Q: The target is a pentatricopeptide repeat-containing protein from Poales: MLRFGTQLHARISKNGLYASNTFVCNSFISLYANCGLTDESEQVFHEMPKRDVISWNSVIQGLGQNGCSRKALEIAETALDSNVCNENTFIAILTSCSHAGLVVEGLNYFNLMSQKYGIEPKLDHYICAIDMLGRAGRLQQAYDLLRRMPFAADSVAWSTLLNACLIHKNITEGRSAAREL
The starting binder is a nanobody, numbered sequentially: QVQLQESGGGLVQAGGSLRLSCAASGRTSSITIMGWFRKAPGKEREFVAAIDLKSSSEYYADSVKGRFAFSRDNAKNTVYLQMNSLKPEDTAVYYCVALGEDEHMDGEKEFQSYWGQGTQVTVSS

Structure prediction before any mutation:
């Protein structure tokens, strides 16, 4: 995958198609990010002549999934200040917060979606928030949110909560076993 | 404290049926949700189904919807999962889970989760 994608990227760059095709650039942002090559992903993003909301969402998500969540949020703030955002921008923001354990920040972005940006949270945004709370061990808050959201919980919502419960059960049991040694 | 006991697993031919049970004992009045997840070798844990004991609302993973169904015996604090039209990909260890909220004397609620030990379901082709 990476070797083929890198060769294709070089051929497209030599032919000059790179700079004129936002879709191609967005694809390379995601390709490099999925391979853990965050510097290369950001370089594509910064060098492309025309960015759309997909460009912004791709680089934000790529940074967040590679452990660069603070940088992802800095770029997200630029997108929000420029009013280049949609529902998927907030998915990228919330998942970045979830991976980094930034619960206070993530809940603030979740509330600002509708209050400041006029974007109503959908089921997927609630699931991201439940996952964020669950990863942080805030199981009561995750459960309360699942019960209060204005959507019927689906299998993803329940699996997200149940997996968080299992993970934190396993952590508790592992600590007890280690103490008995 | 709540304890969960699963039963009803076993070996069955593809297309067959099994009925899993999960009996709760102890302080069962705090339980609000009961459900199942499954773990197959080499796969991630997968949500199967849940029932809200107060509203009787039932939730099913897409992979089992229409084939699996809940029933209950409230007198025995037991939920059942009827599994029909079983496929080899349903082969897994099935774990019962219960979620509840204990109320403290000051009115504060404390979330608790309870887990069974699992029961093996094997579906041969």
């Amino acid at each position: 995958m990476l070797r083929f994608g890198t060769q294709l990227h070089a051929r497209i760059s030599k032919n000059g198609l790179y700079a004129s095709n936002t879709f191609v650039c967005n694809s390379f942002i995601s390709l490099y990010a999925n391979c853990g090559l965050t510097d290369e992903s950001e370089q594509v993003f910064h060098e492309m002549p025309k960015r759309d909301v997909i460009s912004w969402n791709s680089v934000i998500q790529g940074l967040g999934q590679n452990g660069c969540s603070r940088k992802a949020l800095e770029i997200a703030e630029t997108a929000l200040d420029s009013n280049v955002c949609n529902e998927n921008t907030f998915i990228a923001i919330l998942t970045s917060c979830s991976h980094a354990g930034l619960v206070v920040e993530g809940l603030n972005y979740f509330n600002l979606m509708s209050q400041k940006y006029g974007i109503e949270p959908k089921l997927d945004h609630y699931i991201c928030a439940i996952d964020m709370l669950g990863r942080a061990g805030r199981l009561q808050q995750a459960y309360d949110l699942l019960r209060r959201m204005p959507f019927a919980a689906d299998s993803v919502a329940w699996s997200t909560l149940l997996n968080a419960c299992l993970i934190h059960k396993n952590i508790t049991e592992g600590r007890s076993a280690a103490r008995e040694l | 404290q709540v304890q969960l006991q699963e039963s009803g697993g076993g070996l069955v031919q593809a297309g067959g049926s099994l009925r899993l049970s999960c009996a709760a004992s102890g302080r069962t009045s705090s339980i609000t949700i009961m459900g199942w997840f499954r773990k197959a070798p080499g796969k991630e844990r997968e949500f199967v189904a849940a029932i809200d004991l107060k509203s009787s609302s039932e939730y099913y993973a897409d992979s089992v919807k229409g084939r699996f169904a809940f029933s209950r015996d409230n007198a025995k604090n037991t939920v059942y999962l009827q599994m029909n039209s079983l496929k080899p990909e349903d082969t897994a260890v099935y774990y019962c889970v219960a979620l509840g909220e204990d109320e403290h004397m000051d009115g504060e609620k404390e979330f608790q989760s309870y887990w069974g030990q699992g029961t093996q379901v094997t579906v041969s082709s």
How does it sit?

A: Structures and outcomes here are computed, so every statement about binding is a prediction. The nanobody covers a mostly helical patch. Its CDR3 meets target Leu139, Gln140, Tyr143, Leu162 and Cys165, while its Ile33, Phe47 and Tyr59 surround target Trp158. Its Asp52 forms a salt bridge with target Arg147. Throughout, residues numbered 139 or higher are the target's.

Q: Binder Tyr59, in CDR2, touches Trp158. Phe111, in CDR3, contacts Leu139, Gln140, Tyr143 and Cys165, and its backbone hydrogen-bonds to Gln140. How does Y59L+F111N fare?

A: Far worse in the prediction, with no reliable pose. Two aromatic contacts change together, so neither edit can be singled out.

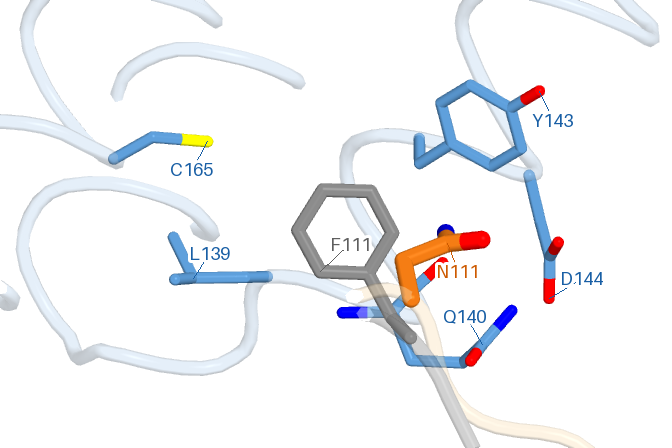
F111N, with the variant laid onto the earlier pose, near target Leu139, Gln140 and Tyr143 (old side chain gray, new orange, target blue). Each close-up shows one of several predicted models, with close polar atoms joined by dashes; the text goes by what most predictions agree on, which may be fewer bonds.

Q: Leu99, in CDR3, rests against Tyr143 and Leu162. True or false: L99D would cost predicted binding.

A: True, and the pose becomes uncertain. A carboxylate probably pays heavily to shed its water among these hydrophobic neighbors.

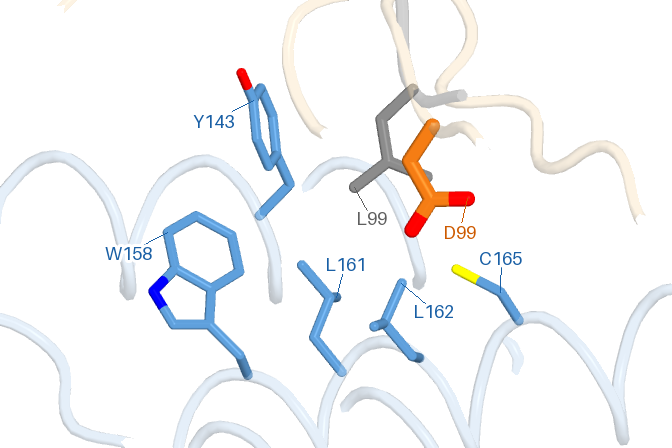
L99D near target Tyr143 and Leu162.

Q: Does F111H, replacing the ring beside Leu139 and Tyr143, disrupt association?

A: Yes, predicted association suffers greatly, and no dependable pose emerges. Histidine keeps a ring but is likely too polar here.

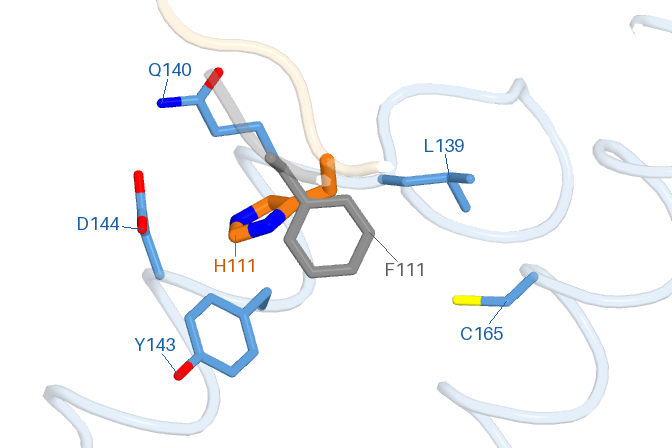
F111H near target Leu139, Gln140 and Tyr143.

Q: How does F111K, at that same site, compare with the baseline?

A: Its predicted binding is worse, again without a trustworthy pose. Lysine offers a hydrocarbon stem, but its charge probably suits this nonpolar patch poorly.

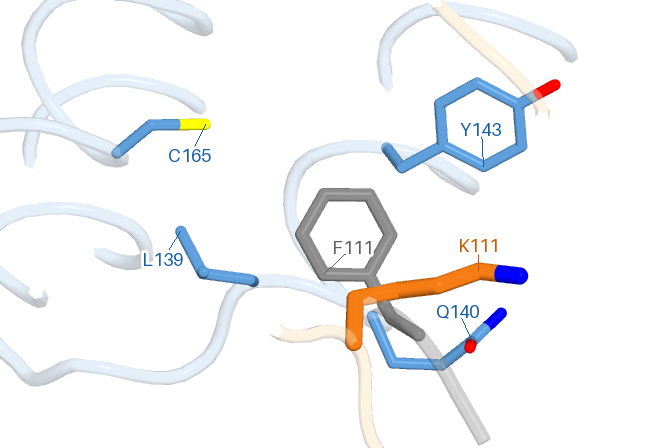
F111K near target Leu139, Tyr143 and Cys165.

Q: True or false: Y59F+F111H, changing the rings against Trp158 and Tyr143 respectively, would cost binding.

A: True, the predicted loss is large and the placement uncertain. F111H alone does likewise, so this says little about Tyr59's hydroxyl.

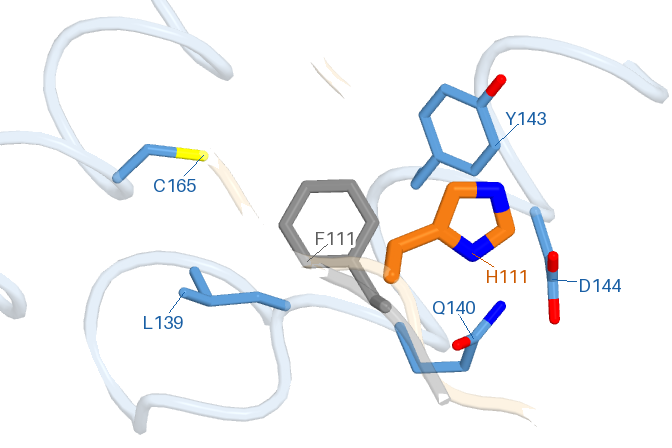
F111H, with the variant laid onto the earlier pose, near target Leu139 and Tyr143.

Q: Does L99I, against Tyr143 and Leu162, disrupt association?

A: Yes, modelled association weakens, with no settled pose. Isoleucine is similarly hydrophobic but branches nearer the backbone, suggesting that shape matters too.

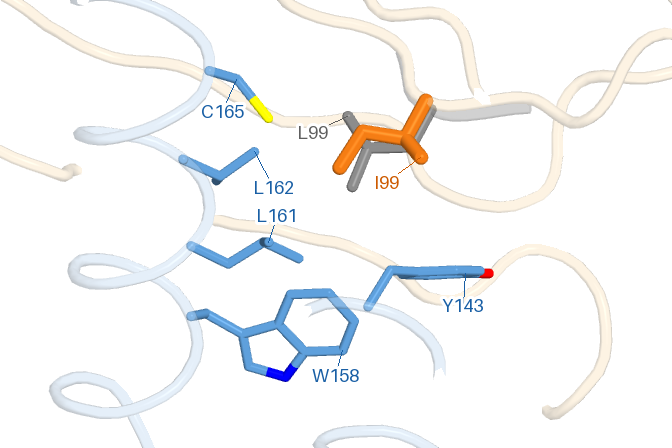
L99I near target Tyr143 and Leu162.

Q: How does Y59R fare, replacing the tyrosine on Trp158?

A: Worse, by prediction, and the binder cannot be placed reliably. Arginine can stack on tryptophan, but here it apparently substitutes poorly for a neutral ring.

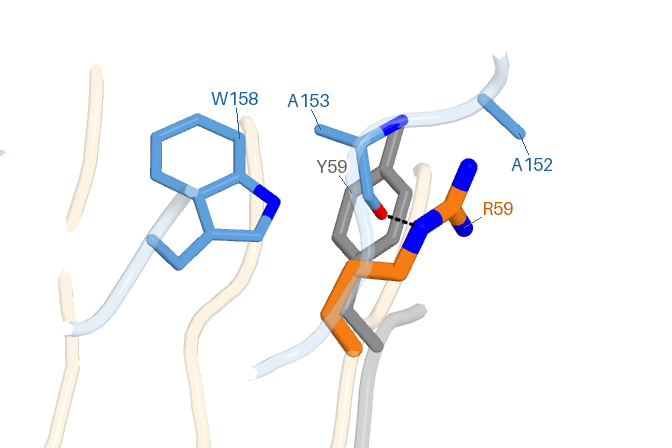
Y59R near target Ala153 and Trp158.

Q: Gln112, in CDR3, makes no lasting target contact. True or false: Q112Y would cost binding.

A: False; it gains predicted binding and joins the baseline. Tyr112 makes no lasting contact either, so the contacts leave the gain unexplained.

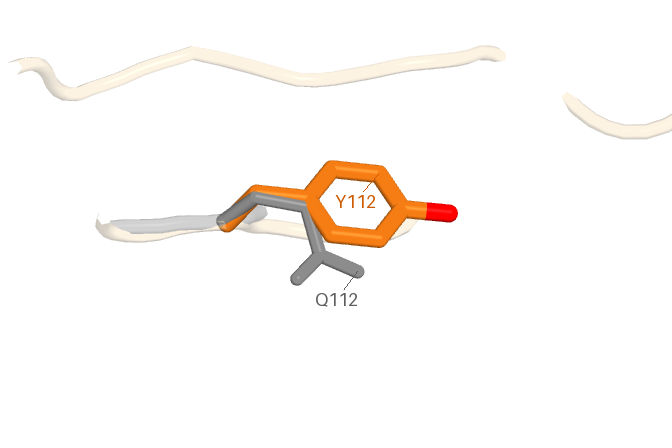
Q112Y, with no target residue close enough to draw.

Q: Does F111L disrupt association, given phenylalanine's contacts with Leu139, Gln140, Tyr143 and Cys165?

A: No, predicted association improves, and the edit is carried forward. Leu111 gives up Cys165 but keeps the rest, including the backbone hydrogen bond, and binder Glu110 gains its own backbone bond to Gln140. A smaller, still nonpolar side chain may let the loop settle better.

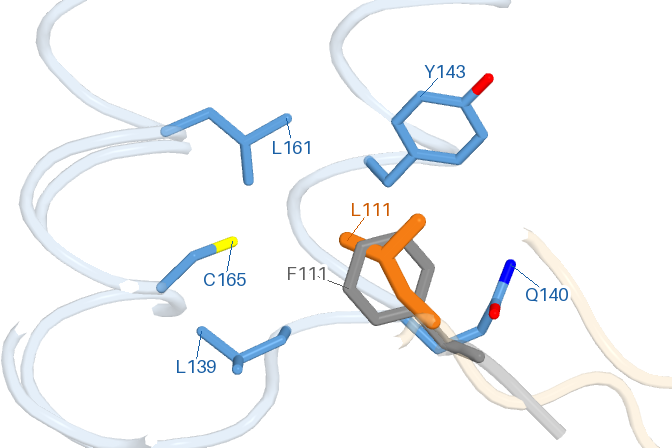
F111L near target Leu139, Gln140, Tyr143 and Cys165.

Q: Ser55, in CDR2, has no consistent target contact. How does S55F fare?

A: About equally in the prediction, so the baseline stands. Phe55 lies against Arg147, but that contact apparently adds little.

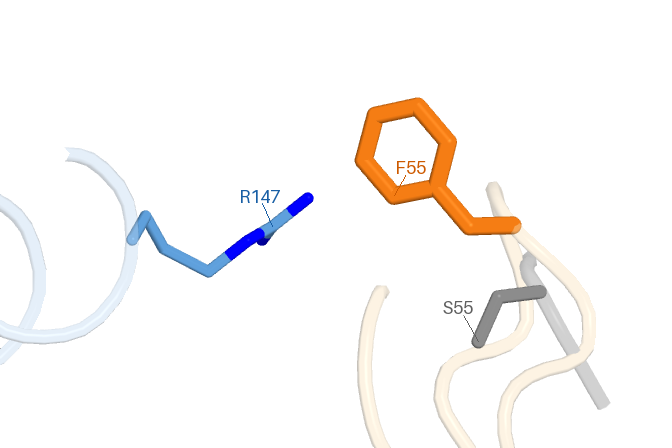
S55F near target Arg147.

Q: Thr32, in CDR1, hydrogen-bonds to Tyr143, and Glu110's backbone to Gln140. True or false: T32R+E110F would cost binding.

A: True, predicted binding falls. Phe110 keeps the backbone bond, while Arg32 loses the Tyr143 bond and brings positive charge near Arg147. That makes T32R the likelier cause, though neither edit is tested alone.

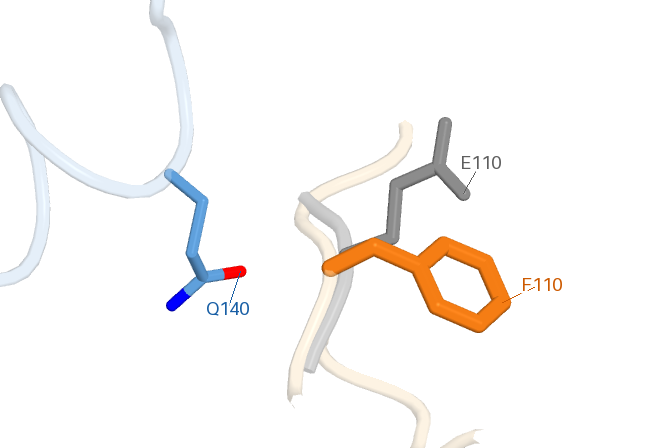
E110F near target Gln140.

Q: Ile33, in CDR1, touches Trp158, while Ser55 has no regular partner. Does I33V+S55F disrupt association?

A: No, predicted association strengthens, and both edits enter the baseline. Val33 still meets Trp158, Phe55 only grazes Arg147, and binder Phe47 loses contact with Ser155. Since S55F alone changes little, the smaller valine probably helps, alone or in combination, though the contacts do not show how.

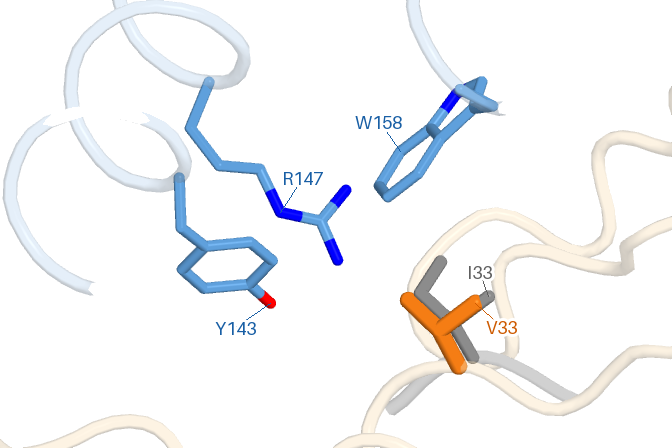
I33V near target Tyr143, Arg147 and Trp158.

Q: Lys109, in CDR3, leans on Gln140. How does K109E fare?

A: Its predicted binding is worse. Glu109 scarcely reaches Gln140. Its shorter side chain may explain that, and negative charge may be unwelcome on a loop that approaches Asp144.

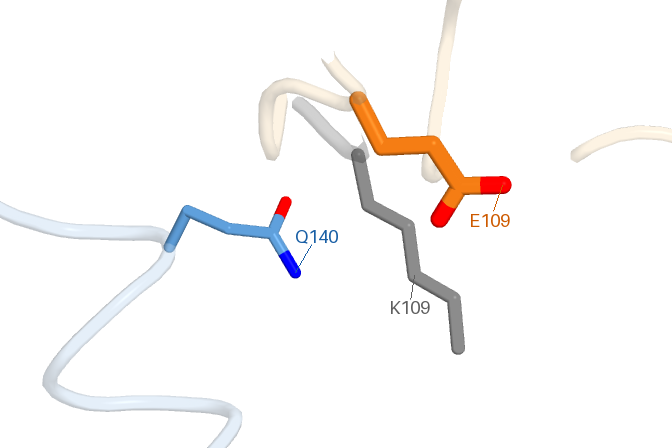
K109E near target Gln140.

Q: Phe55 just brushes Arg147. True or false: F55M would cost binding.

A: False; predicted binding is about the same, and Phe55 stays. Met55 makes similarly faint contact, suggesting a tolerant position at the rim.

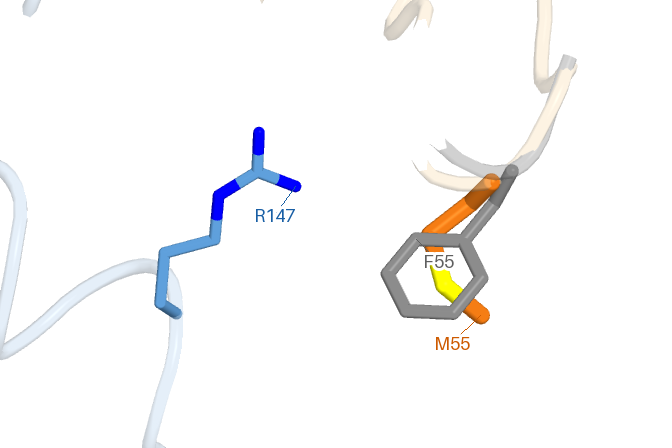
F55M near target Arg147.

Q: Tyr59 now contacts Asp154, Ser155 and Trp158. Does Y59L disrupt association?

A: Yes, predicted association weakens. Leu59 keeps Asp154 and Trp158 but loses Ser155. Binder Phe47 picks up Ser155 and Trp158, which apparently cannot make up for tyrosine's broad, flat face.

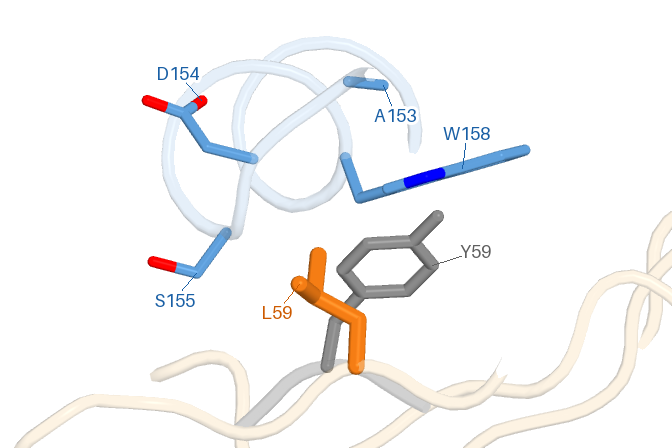
Y59L near target Asp154, Ser155 and Trp158.

Q: How does Y59R fare on this baseline, replacing those same tyrosine contacts?

A: Far worse, by prediction. Arg59 touches Ala153 and Trp158 and hydrogen-bonds to Ala153's backbone, while binder Val33 gains Tyr143 and Phe47 gains Ser155 and Trp158. However, the Asp52–Arg147 salt bridge and Glu110's bond to Gln140 disappear. The new contacts likely cost more elsewhere than they supply.

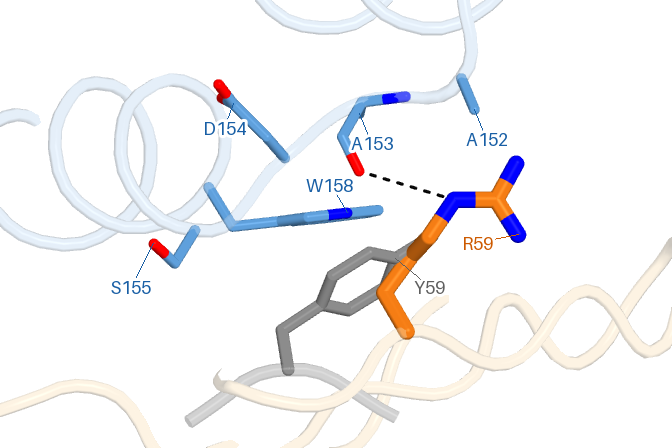
Y59R near target Ala153, Asp154 and Trp158.

Q: Glu110 bonds to Gln140 through its backbone. True or false: E110Q would cost binding.

A: False; predicted binding is retained, and the baseline is unchanged. Gln110 makes the same bond, which needs no side-chain charge.

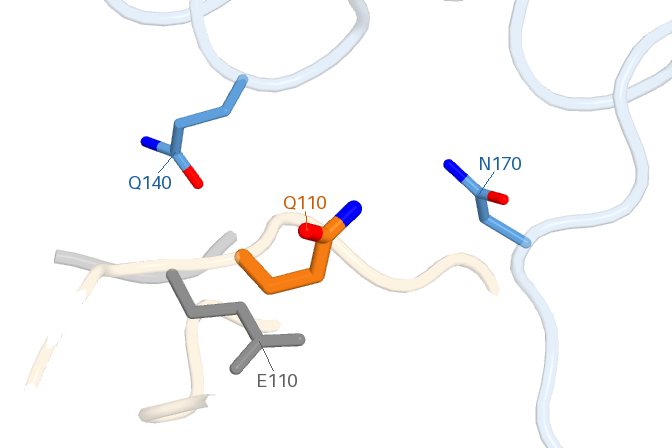
E110Q near target Gln140 and Asn170.

Q: Glu101, in CDR3, hydrogen-bonds to Gln140 and touches Tyr143, but sits near the like-charged Asp144. Does E101G disrupt association?

A: Yes, predicted association weakens. Gly101 has no lasting contact, and the pose shifts. The backbone bonds from Glu110 and Leu111 to Gln140 vanish. Thr32 trades its hydrogen bond to Tyr143 for simple contact, while Val33 touches that tyrosine and Asp52 hydrogen-bonds to it. Glu101's anchoring probably outweighs its repulsion, and glycine may also loosen the loop.

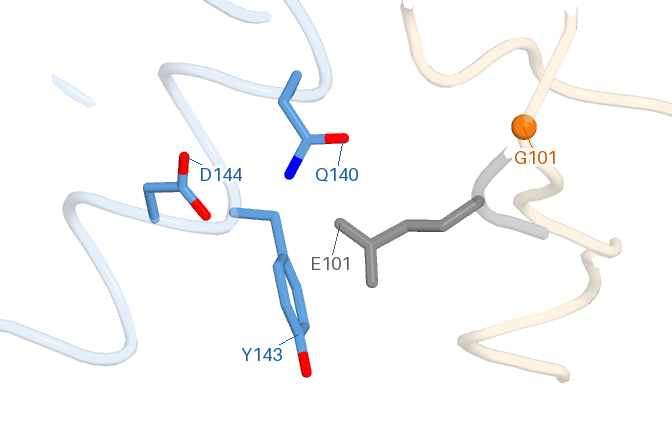
E101G near target Gln140, Tyr143 and Asp144.

Q: Which design is best overall?

A: The one with I33V+S55F+F111L+Q112Y. It is predicted to bind far better than the start, with moderate confidence in the interface.
Its sequence is: QVQLQESGGGLVQAGGSLRLSCAASGRTSSITVMGWFRKAPGKEREFVAAIDLKFSSEYYADSVKGRFAFSRDNAKNTVYLQMNSLKPEDTAVYYCVALGEDEHMDGEKELYSYWGQGTQVTVSS

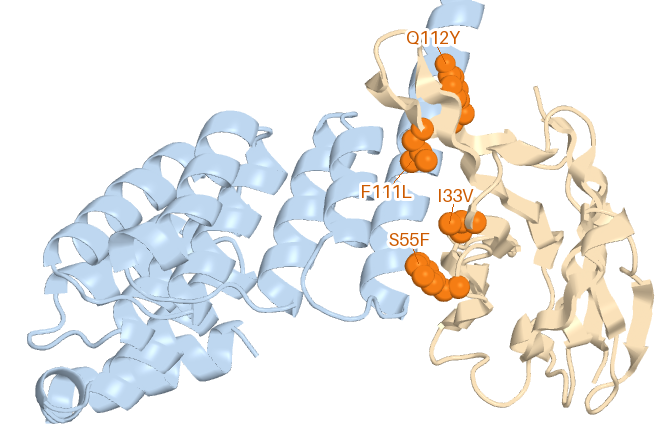
The final complex, target pale blue and binder pale orange, with side chains that differ from the start as orange spheres.

Q: What does this target want from a binder?

A: The predictions favor nonpolar side chains of the right shape: leucine at binder position 111 against Leu139 and Tyr143, leucine at 99 against Leu162, and probably valine at 33 against Trp158. They also favor Tyr59 on that tryptophan. Framework Phe37, Arg45, Phe47 and Trp115 cover the helix around Leu162 and Leu166, though no edit tests them.

Target Gln140 is the polar anchor, met by binder Glu101, Lys109 and the backbones of 110 and 111. Thr32's bond to Tyr143 and Asp52's salt bridge to Arg147 also look worth keeping. Tyrosine is favored at 112 for unclear reasons, while 55 and 110 tolerate some change.

The predictions argue against polar or charged side chains at 111, aspartate or isoleucine at 99, leucine or arginine at 59, glutamate at 109, glycine at 101 and, less certainly, arginine at 32.